# Side-chain replacements in a minibinder against a Dermacoccus glycerol acyltransferase

Target, glycerol acyltransferase from Dermacoccus (possibly a single domain): MAKISLDAGERNAVVSVITNAVAPAVAPWLRETWRGAEHVPATGGAVIAANHLSYSDPFVIGRFLLYGAGRLPHFLGKAEVFAVPVLGPLLRRAGQIPVHRGTARAKDSFVEAVDAVAAGRLVCLLPEGTLTRDRAFWPMTGKSGAARIALTTGAPLVTVAMWGPERIIPPTSRARHVVPHLLTRRHDVTVVAGEPVDLDDLRGRDLDTEVLTEATRRLMAAILELLCEIRGERPGAPPLDNPRTVSRPTDARGTR

Starting minibinder: QFFKLSPKGYILLRIKIAGVFIGQVNIVYKKYKKKKKDDDDDDDDDDDYFKQLLQMVLFLVFL

A model of the two together, with the target as the first chain:
């Protein structure tokens, strides 16, 4: 396990309890294989982007970043989640970032994420925006948020691929079944970080749709390559499209 | 006045806390869903809220 590095702004009683729970109380139900932790910057801000398989993903990725790379993860979550009594204050103290999606305040949420990266934090995103709908668990097309934050801040964009979370908490599980599934057996989980995505030719350009689409394509391709390496196989089809509000498909989702 | 928990006791405490928060999550979700029913274009936002709430509880407990 790596030495945990916390900035002064990350230190508090909640984070102290979390990090002290790492000592011999390692969850005996997880058989974790971690590779590429050295690709996560030891200091400074970064954007972490990963595939999305399961409700367990945040703690699976988070354990890798905190105990493998020594860095506290900062996820973006819907602001309404942070309004829940007791839970919201704990999440804020653990460094998680409330965001407003699909509202006039979405701009403020982006600024908060950029500010966190500029302050030297690891900001974690799941670019698919939801659990993958691919029946073989391959990544769908990604949204541009991670690319936008990385290009705006100039910070490294590190991709992470996971395999195994879909068996810890299958995506169809009801909340009341989550703890029994976790406790029934040892779950094999693999997490791999890749080298930072090469965005050098895109840095300094206006962040128009073309730049963001290309940066997003690169990061999703990097995640896919890591996942193919983990799984020992490749998908047989292009990634599923990830439209948010399409009431009827216009045509096939080819290279449009 | 506090017992010093063993590693297994600490994990079991985390699981009990997760159960309490999951119950709270379900209550809040039902209340939230009821208030949002007037929009027939029920979109991913309601499902995303519950899913993110569950994910954040699991993250906080099992990190």
């Amino acid at each position: 396990m790596a030495k945990i590095s916390l900035d002064a702004g990350e230190r508090n009683a909640v984070v102290s309890v979390i990090t002290n729970a790492v000592a011999p109380a390692v969850a005996p139900w997880l058989r974790e294989t971690w590779r590429g932790a050295e690709h996560v910057p030891a200091t400074g801000g970064a954007v972490i982007a990963a595939n999305h398989l399961s409700y367990s993903d945040p703690f699976v990725i988070g354990r890798f970043l905190l105990y493998g790379a020594g860095r506290l993860p900062h996820f973006l979550g819907k602001a309404e989640v942070f309004a829940v009594p007791v839970l919201g204050p704990l999440l804020r103290r653990a460094g998680q970032i409330p965001v407003h999606r699909g509202t006039a305040r979405a701009k403020d949420s982006f600024v908060e994420a950029v500010d966190a990266v500029a302050a030297g934090r690891l900001v974690c995103l799941l670019p698919e925006g939801t659990l993958t709908r691919d029946r073989a668990f391959w990544p769908m097309t990604g949204k541009s948020g991670a690319a936008r934050i990385a290009l705006t801040t100039g910070a490294p964009l590190v991709t992470v691929a996971m395999w195994g979370p879909e068996r810890i908490i299958p995506p169809t599980s009801r909340a009341r079944h989550v703890v029994p599934h976790l406790l029934t057996r040892r779950h094999d989980v693999t997490v791999v970080a890749g080298e930072p995505v090469d965005l050098d030719d895109l840095r300094g350009r206006d962040l128009d749709t073309e730049v963001l689409t290309e940066a997003t394509r690169r990061l999703m391709a990097a995640i896919l390559e890591l996942l193919c390496e983990i799984r020992g196989e490749r998908p047989g089809a292009p990634p599923l499209d990830n439209p948010r509000t399409v009431s009827r498909p216009t045509d096939a989702r080819g290279t449009r | 006045q506090f017992f010093k928990l063993s590693p297994k006791g600490y994990i079991l405490l985390r699981i009990k806390i997760a159960g309490v928060f999951i119950g709270q999550v379900n209550i809040v979700y039902k209340k939230y869903k009821k208030k949002k029913k007037d929009d027939d274009d029920d979109d991913d936002d309601d499902d995303d809220y519950f899913k993110q709430l569950l994910q954040m509880v699991l993250f906080l407990v099992f990190l």

All structures and binding outcomes described here come from computation, not from experiment.

## Round 1: A18F + F50Y

With A18F + F50Y, computed binding goes up over the starting design. Neither binder position previously held a steady contact. F18, in helix 1, now rests against target V178 and V179, while Y50, in helix 2, only grazes target A175. The added hydrophobic contact is a plausible cause, although neither replacement is tested alone. The pair becomes the current lead.

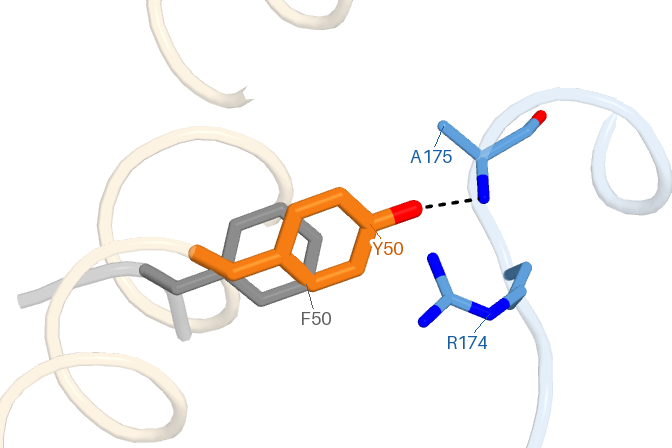
F50Y beside target R174 and A175, with the old side chain gray, the new one orange and target residues blue. These views use one predicted model apiece and draw its polar contacts as dashes; the description keeps to bonds found in a majority of the models.

## Round 2: D41W + F59S

D41W + F59S is predicted to be strongly deleterious, and the complex cannot be modelled reliably. Binder D41 is a loop residue without a stable partner, whereas binder F59 in helix 2 lies against target P58, P73, F75 and Q96. Serine probably leaves this largely nonpolar site unfilled, though the tryptophan may also interfere.

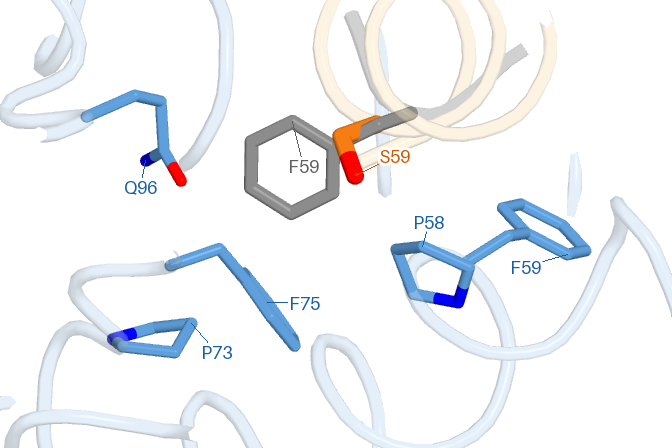
F59S with target P58, F59, P73, F75 and Q96.

## Round 3: V28T + Q52E

V28T + Q52E is neutral in the prediction and is not kept. In helix 2, E52 preserves the glutamine's hydrogen bond to the target K78 backbone and adds a salt bridge to target R101. However, binder D48 loses its salt bridge to target K78, and T28 in helix 1 meets target V84 more lightly than valine did. Gains and losses may cancel.

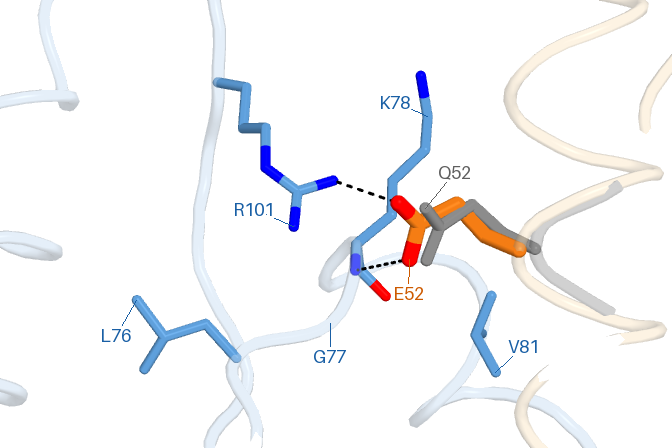
Q52E near target K78, V81 and R101.

## Round 4: Q52W + F62M

Q52W + F62M comes out far behind the current lead in the prediction, with no dependable binding arrangement. Binder F62, at the end of helix 2, had engaged target W29, F59, L182 and L183, a hydrophobic patch that flexible methionine may fill less well. Tryptophan could also be too bulky for the place Q52 occupies against target K78.

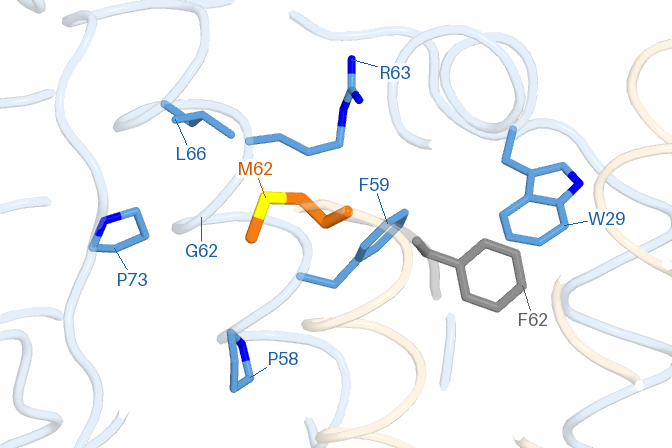
F62M among target W29, F59, R63 and L66.

## Round 5: I15W + V57I

Computed binding is essentially unchanged by I15W + V57I, so the current lead stands. Binder W15 in helix 1 still contacts target L183, and binder I57 in helix 2 still contacts target L87. Neither larger side chain finds a new partner, and contacts elsewhere are both gained and lost.

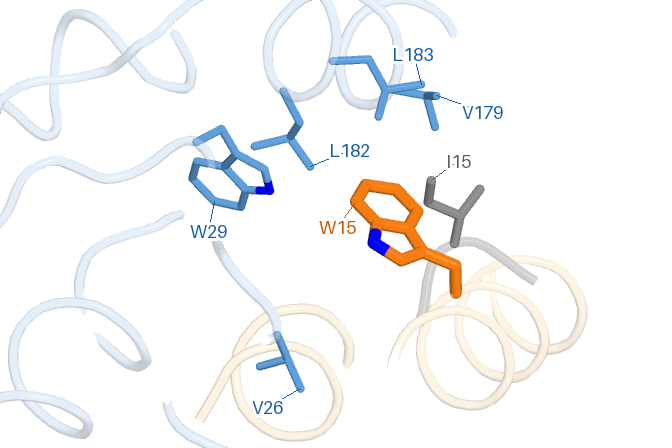
I15W near target W29, V179, L182 and L183.

## Round 6: F18H + Q52H

F18H + Q52H is markedly inferior by the score and yields no trustworthy complex. Histidine is more polar than binder F18 and probably a poorer match for target V178 and V179. At binder position 52, a ring may disturb the hydrogen bond to the target K78 backbone, as tryptophan may have done. The two effects cannot be separated.

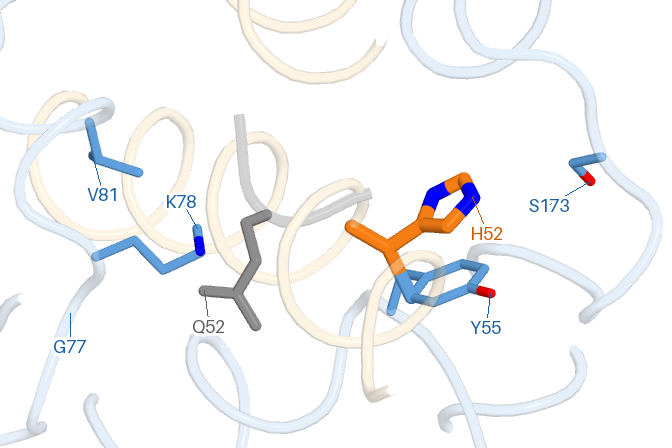
Q52H beside target Y55, K78 and V81.

## Round 7: I11F + Q52E

I11F + Q52E is predicted to be beneficial. In helix 1, binder I11 touched target P28 and W29; F11 keeps W29 and reaches L182 and L183. Binder E52 again gains a salt bridge to target R101 as D48 loses its own to target K78. Since Q52E was part of a neutral pair in round 3, the aromatic ring is the likelier contributor, though this is not isolated. Both enter the current lead.

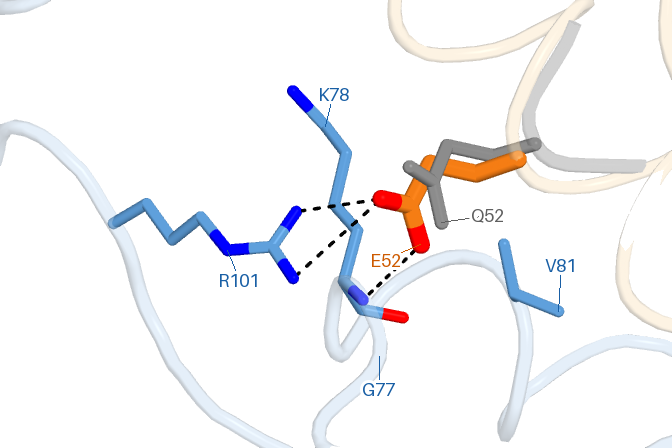
Q52E with target G77, K78, V81 and R101.

## Round 8: D48E + Q55G

D48E + Q55G comes out ahead in the prediction and is carried forward. Both sit in helix 2. Binder D48 had no persistent contact, but the longer E48 lies against target Y55 and hydrogen bonds to it. Binder G55 gives up the glutamine's hydrogen bond to target H52 and its packing with target Y55 and P58, only skimming Y55 and I169. The binder also shifts, bringing F18 to target L182 and L183. Removing a side chain may allow a better overall fit.

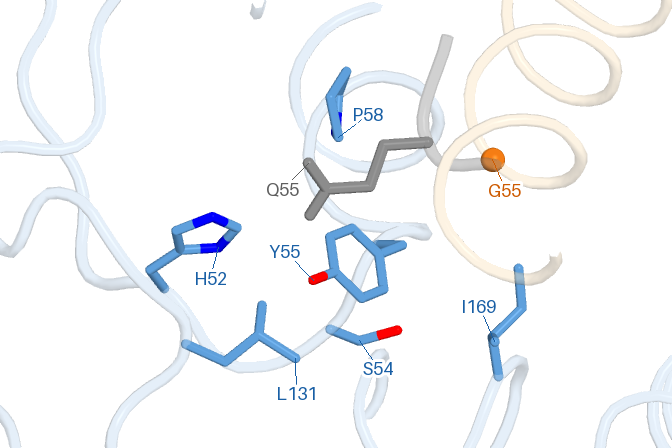
Q55G near target H52, Y55, P58 and I169.

## Round 9: R14A + L63H

Computed binding goes down sharply with R14A + L63H. In helix 1, alanine loses the hydrogen bond from binder R14 to the target V17 backbone and the contact with target A21. At the binder's C-terminus, H63 retains target G62 and reaches P73, but abandons the leucine's contacts with I18, R63 and L66. Lost polar anchoring and lost hydrophobic packing could both contribute.

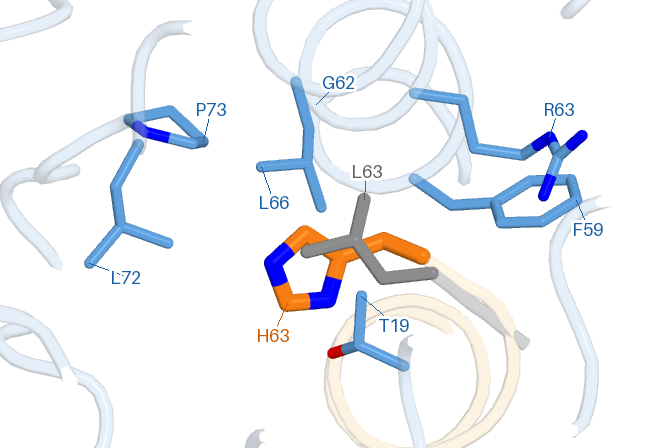
L63H among target G62, R63, L66 and P73.

## Round 10: I15M + F21L + Q24D + V28T

I15M + F21L + Q24D + V28T is superior by the score and becomes the current lead. All lie in helix 1. Binder L21 contacts target V86, L87 and L90, where phenylalanine met only L90. Binder D24 exchanges a hydrogen bond to the target P85 backbone for bonds to the V86 and L87 backbone, plausibly because a carboxylate suits the exposed amides at the start of a helix.

Binder T28 stays against target V84, while M15 loses the isoleucine's faint contact with target L183. Elsewhere, binder F2 gains target N12, A13 and S16, F11 leaves target W29, and F18 leaves target L182 and L183. No single replacement can be credited.

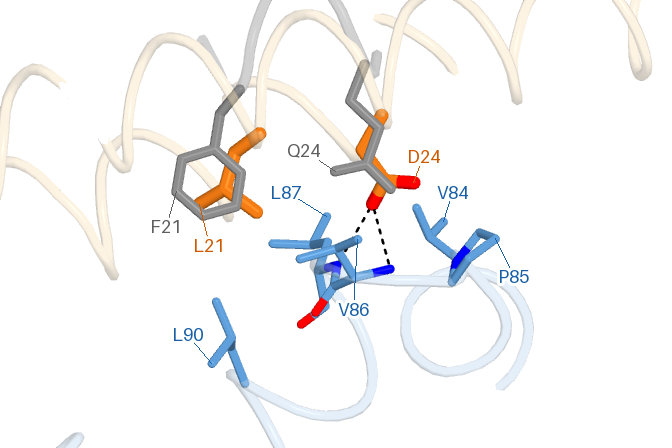
Q24D and F21L beside target P85, V86, L87 and L90.

## Round 11: R14L + Y49F + E52D + L58D

The prediction puts R14L + Y49F + E52D + L58D far behind, with no reliable placement of the binder. Leucine cannot reproduce the hydrogen bonds from R14 to the target V17 and I18 backbone, and phenylalanine lacks the Y49 hydroxyl that probably bonds to the target E80 backbone. The shorter D52 may miss the salt bridge that E52 now makes with target K78. Binder D58 introduces a charge where leucine met nonpolar target F59, I169 and L182. Any of these could be responsible.

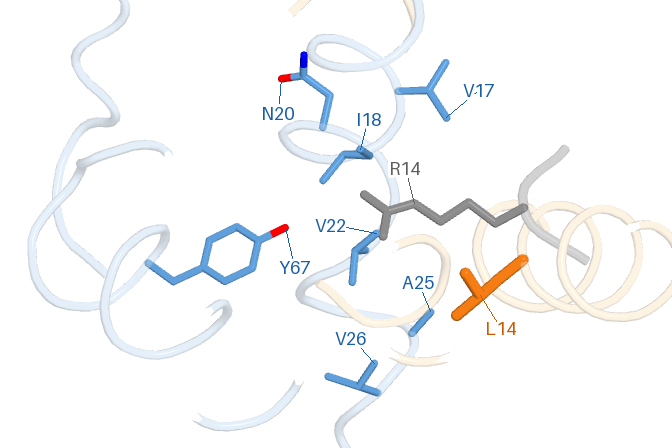
R14L near target V17, I18 and V26.

## Round 12: T28V + L63A

T28V + L63A is predicted to be deleterious. Binder position 28 contacts target V84 with either side chain. Binder A63 keeps its backbone hydrogen bond to target Y67 but loses the packing against target I18, G62, R63 and L66. Together with round 9, this suggests that the terminus needs a sizeable hydrophobic side chain.

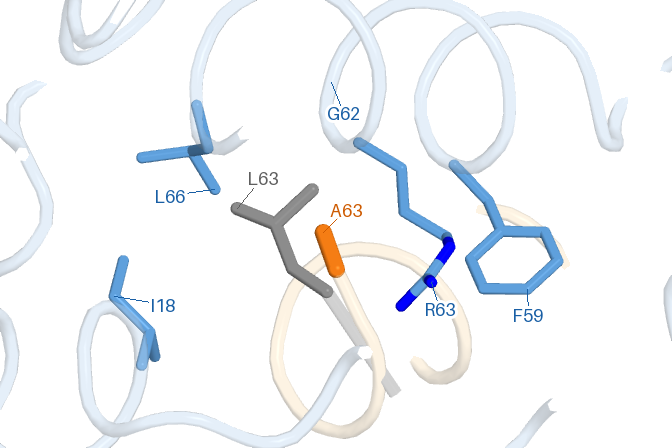
L63A with target I18, G62, R63 and L66.

## Round 13: F3L + R14K

F3L + R14K is level with the current lead by the score and is not adopted. In the binder's N-terminal loop, L3 only brushes target A13, S16 and V17, whereas F3 sat against V17. Binder K14 loses target I18 and V26 but preserves the hydrogen bond to the V17 backbone. A long, positively charged donor may be sufficient here.

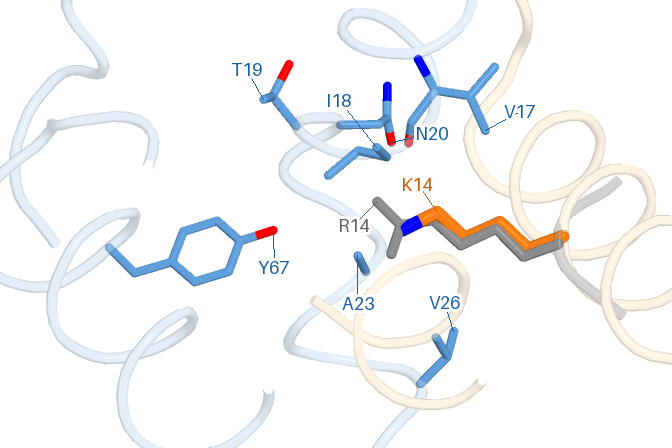
R14K beside target V17, I18 and V26.

## Round 14: Y29I + L60I

Y29I + L60I has no appreciable effect on computed binding, and the current lead is retained. In helix 1, binder position 29 loses only a marginal contact with target A175. In helix 2, I60 meets target L90 and L91 as leucine did, suggesting that either aliphatic shape fits.

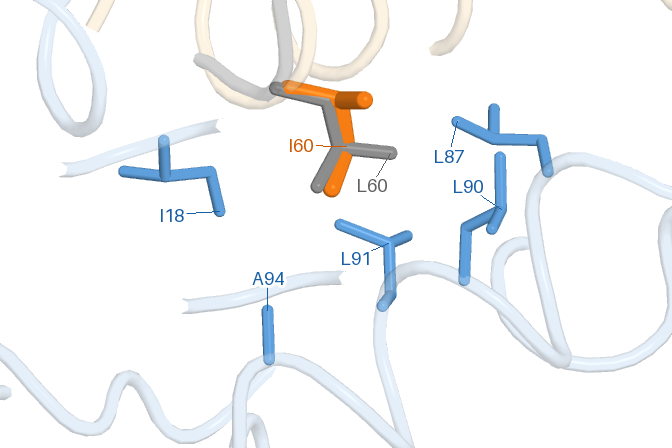
L60I near target L87, L90 and L91.

## Round 15: L54G + F59H

With L54G + F59H, computed binding goes down steeply. Glycine removes the contact of binder L54 with target V178 and V179 and may destabilize helix 2. Binder H59 keeps most of the phenylalanine's neighbors and forms hydrogen bonds to target Q96 and the P58 backbone, but loses target P73. The new bonds apparently do not compensate for lost nonpolar contact at one or both positions.

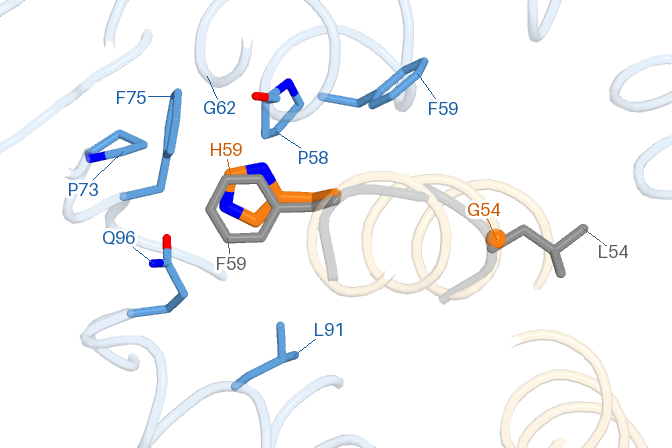
F59H and L54G with target P58, P73, F75 and Q96.

## The final design and what the target favors

The best design is that of round 10, which carries I11F + I15M + A18F + F21L + Q24D + V28T + D48E + F50Y + Q52E + Q55G. Its interface is modelled with confidence, and its predicted binding is far superior to that of the start.

Final minibinder: QFFKLSPKGYFLLRMKIFGVLIGDVNITYKKYKKKKKDDDDDDDDDDEYYKELLGMVLFLVFL

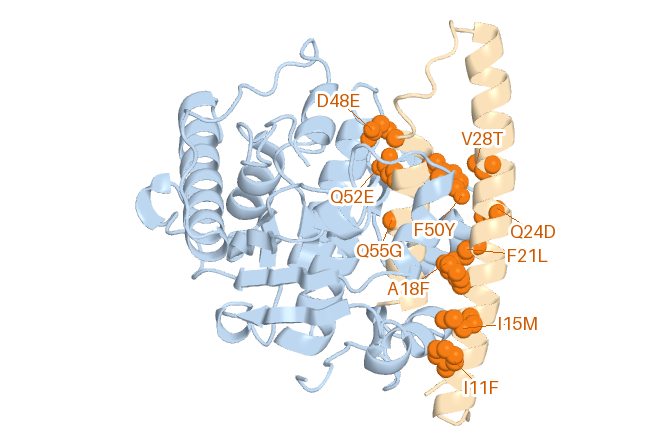
The whole final complex, with the target pale blue, the binder pale orange and side chains that differ from the start as orange spheres.

The predictions favor a hydrophobic face along binder helix 2 and the C-terminus: aromatic F59 against target P58, P73 and F75, aromatic F62 against target V26, W29 and F59, and leucines at 54, 58 and 63. Binder L21, L53, M56, V57 and L60 cover the nonpolar target surface from V81 to L91, with isoleucine tolerated at 57 and 60. Phenylalanines at 11 and 18 accompany predicted gains, although F18 has no steady contact in the final model.

Around this core, the favored polar residues are arginine or lysine at binder position 14 for the target V17 backbone, aspartate at 24 for the target V86 and L87 backbone, and glutamates at 48 and 52 for target Y55 and K78. Glycine is accommodated at binder position 55.

Because replacements are always made in combination, the cautions are inferences. The predictions argue against small or polar side chains at the hydrophobic anchors, methionine at 62, rings at 52, and removal of the hydrogen bond donor at 14.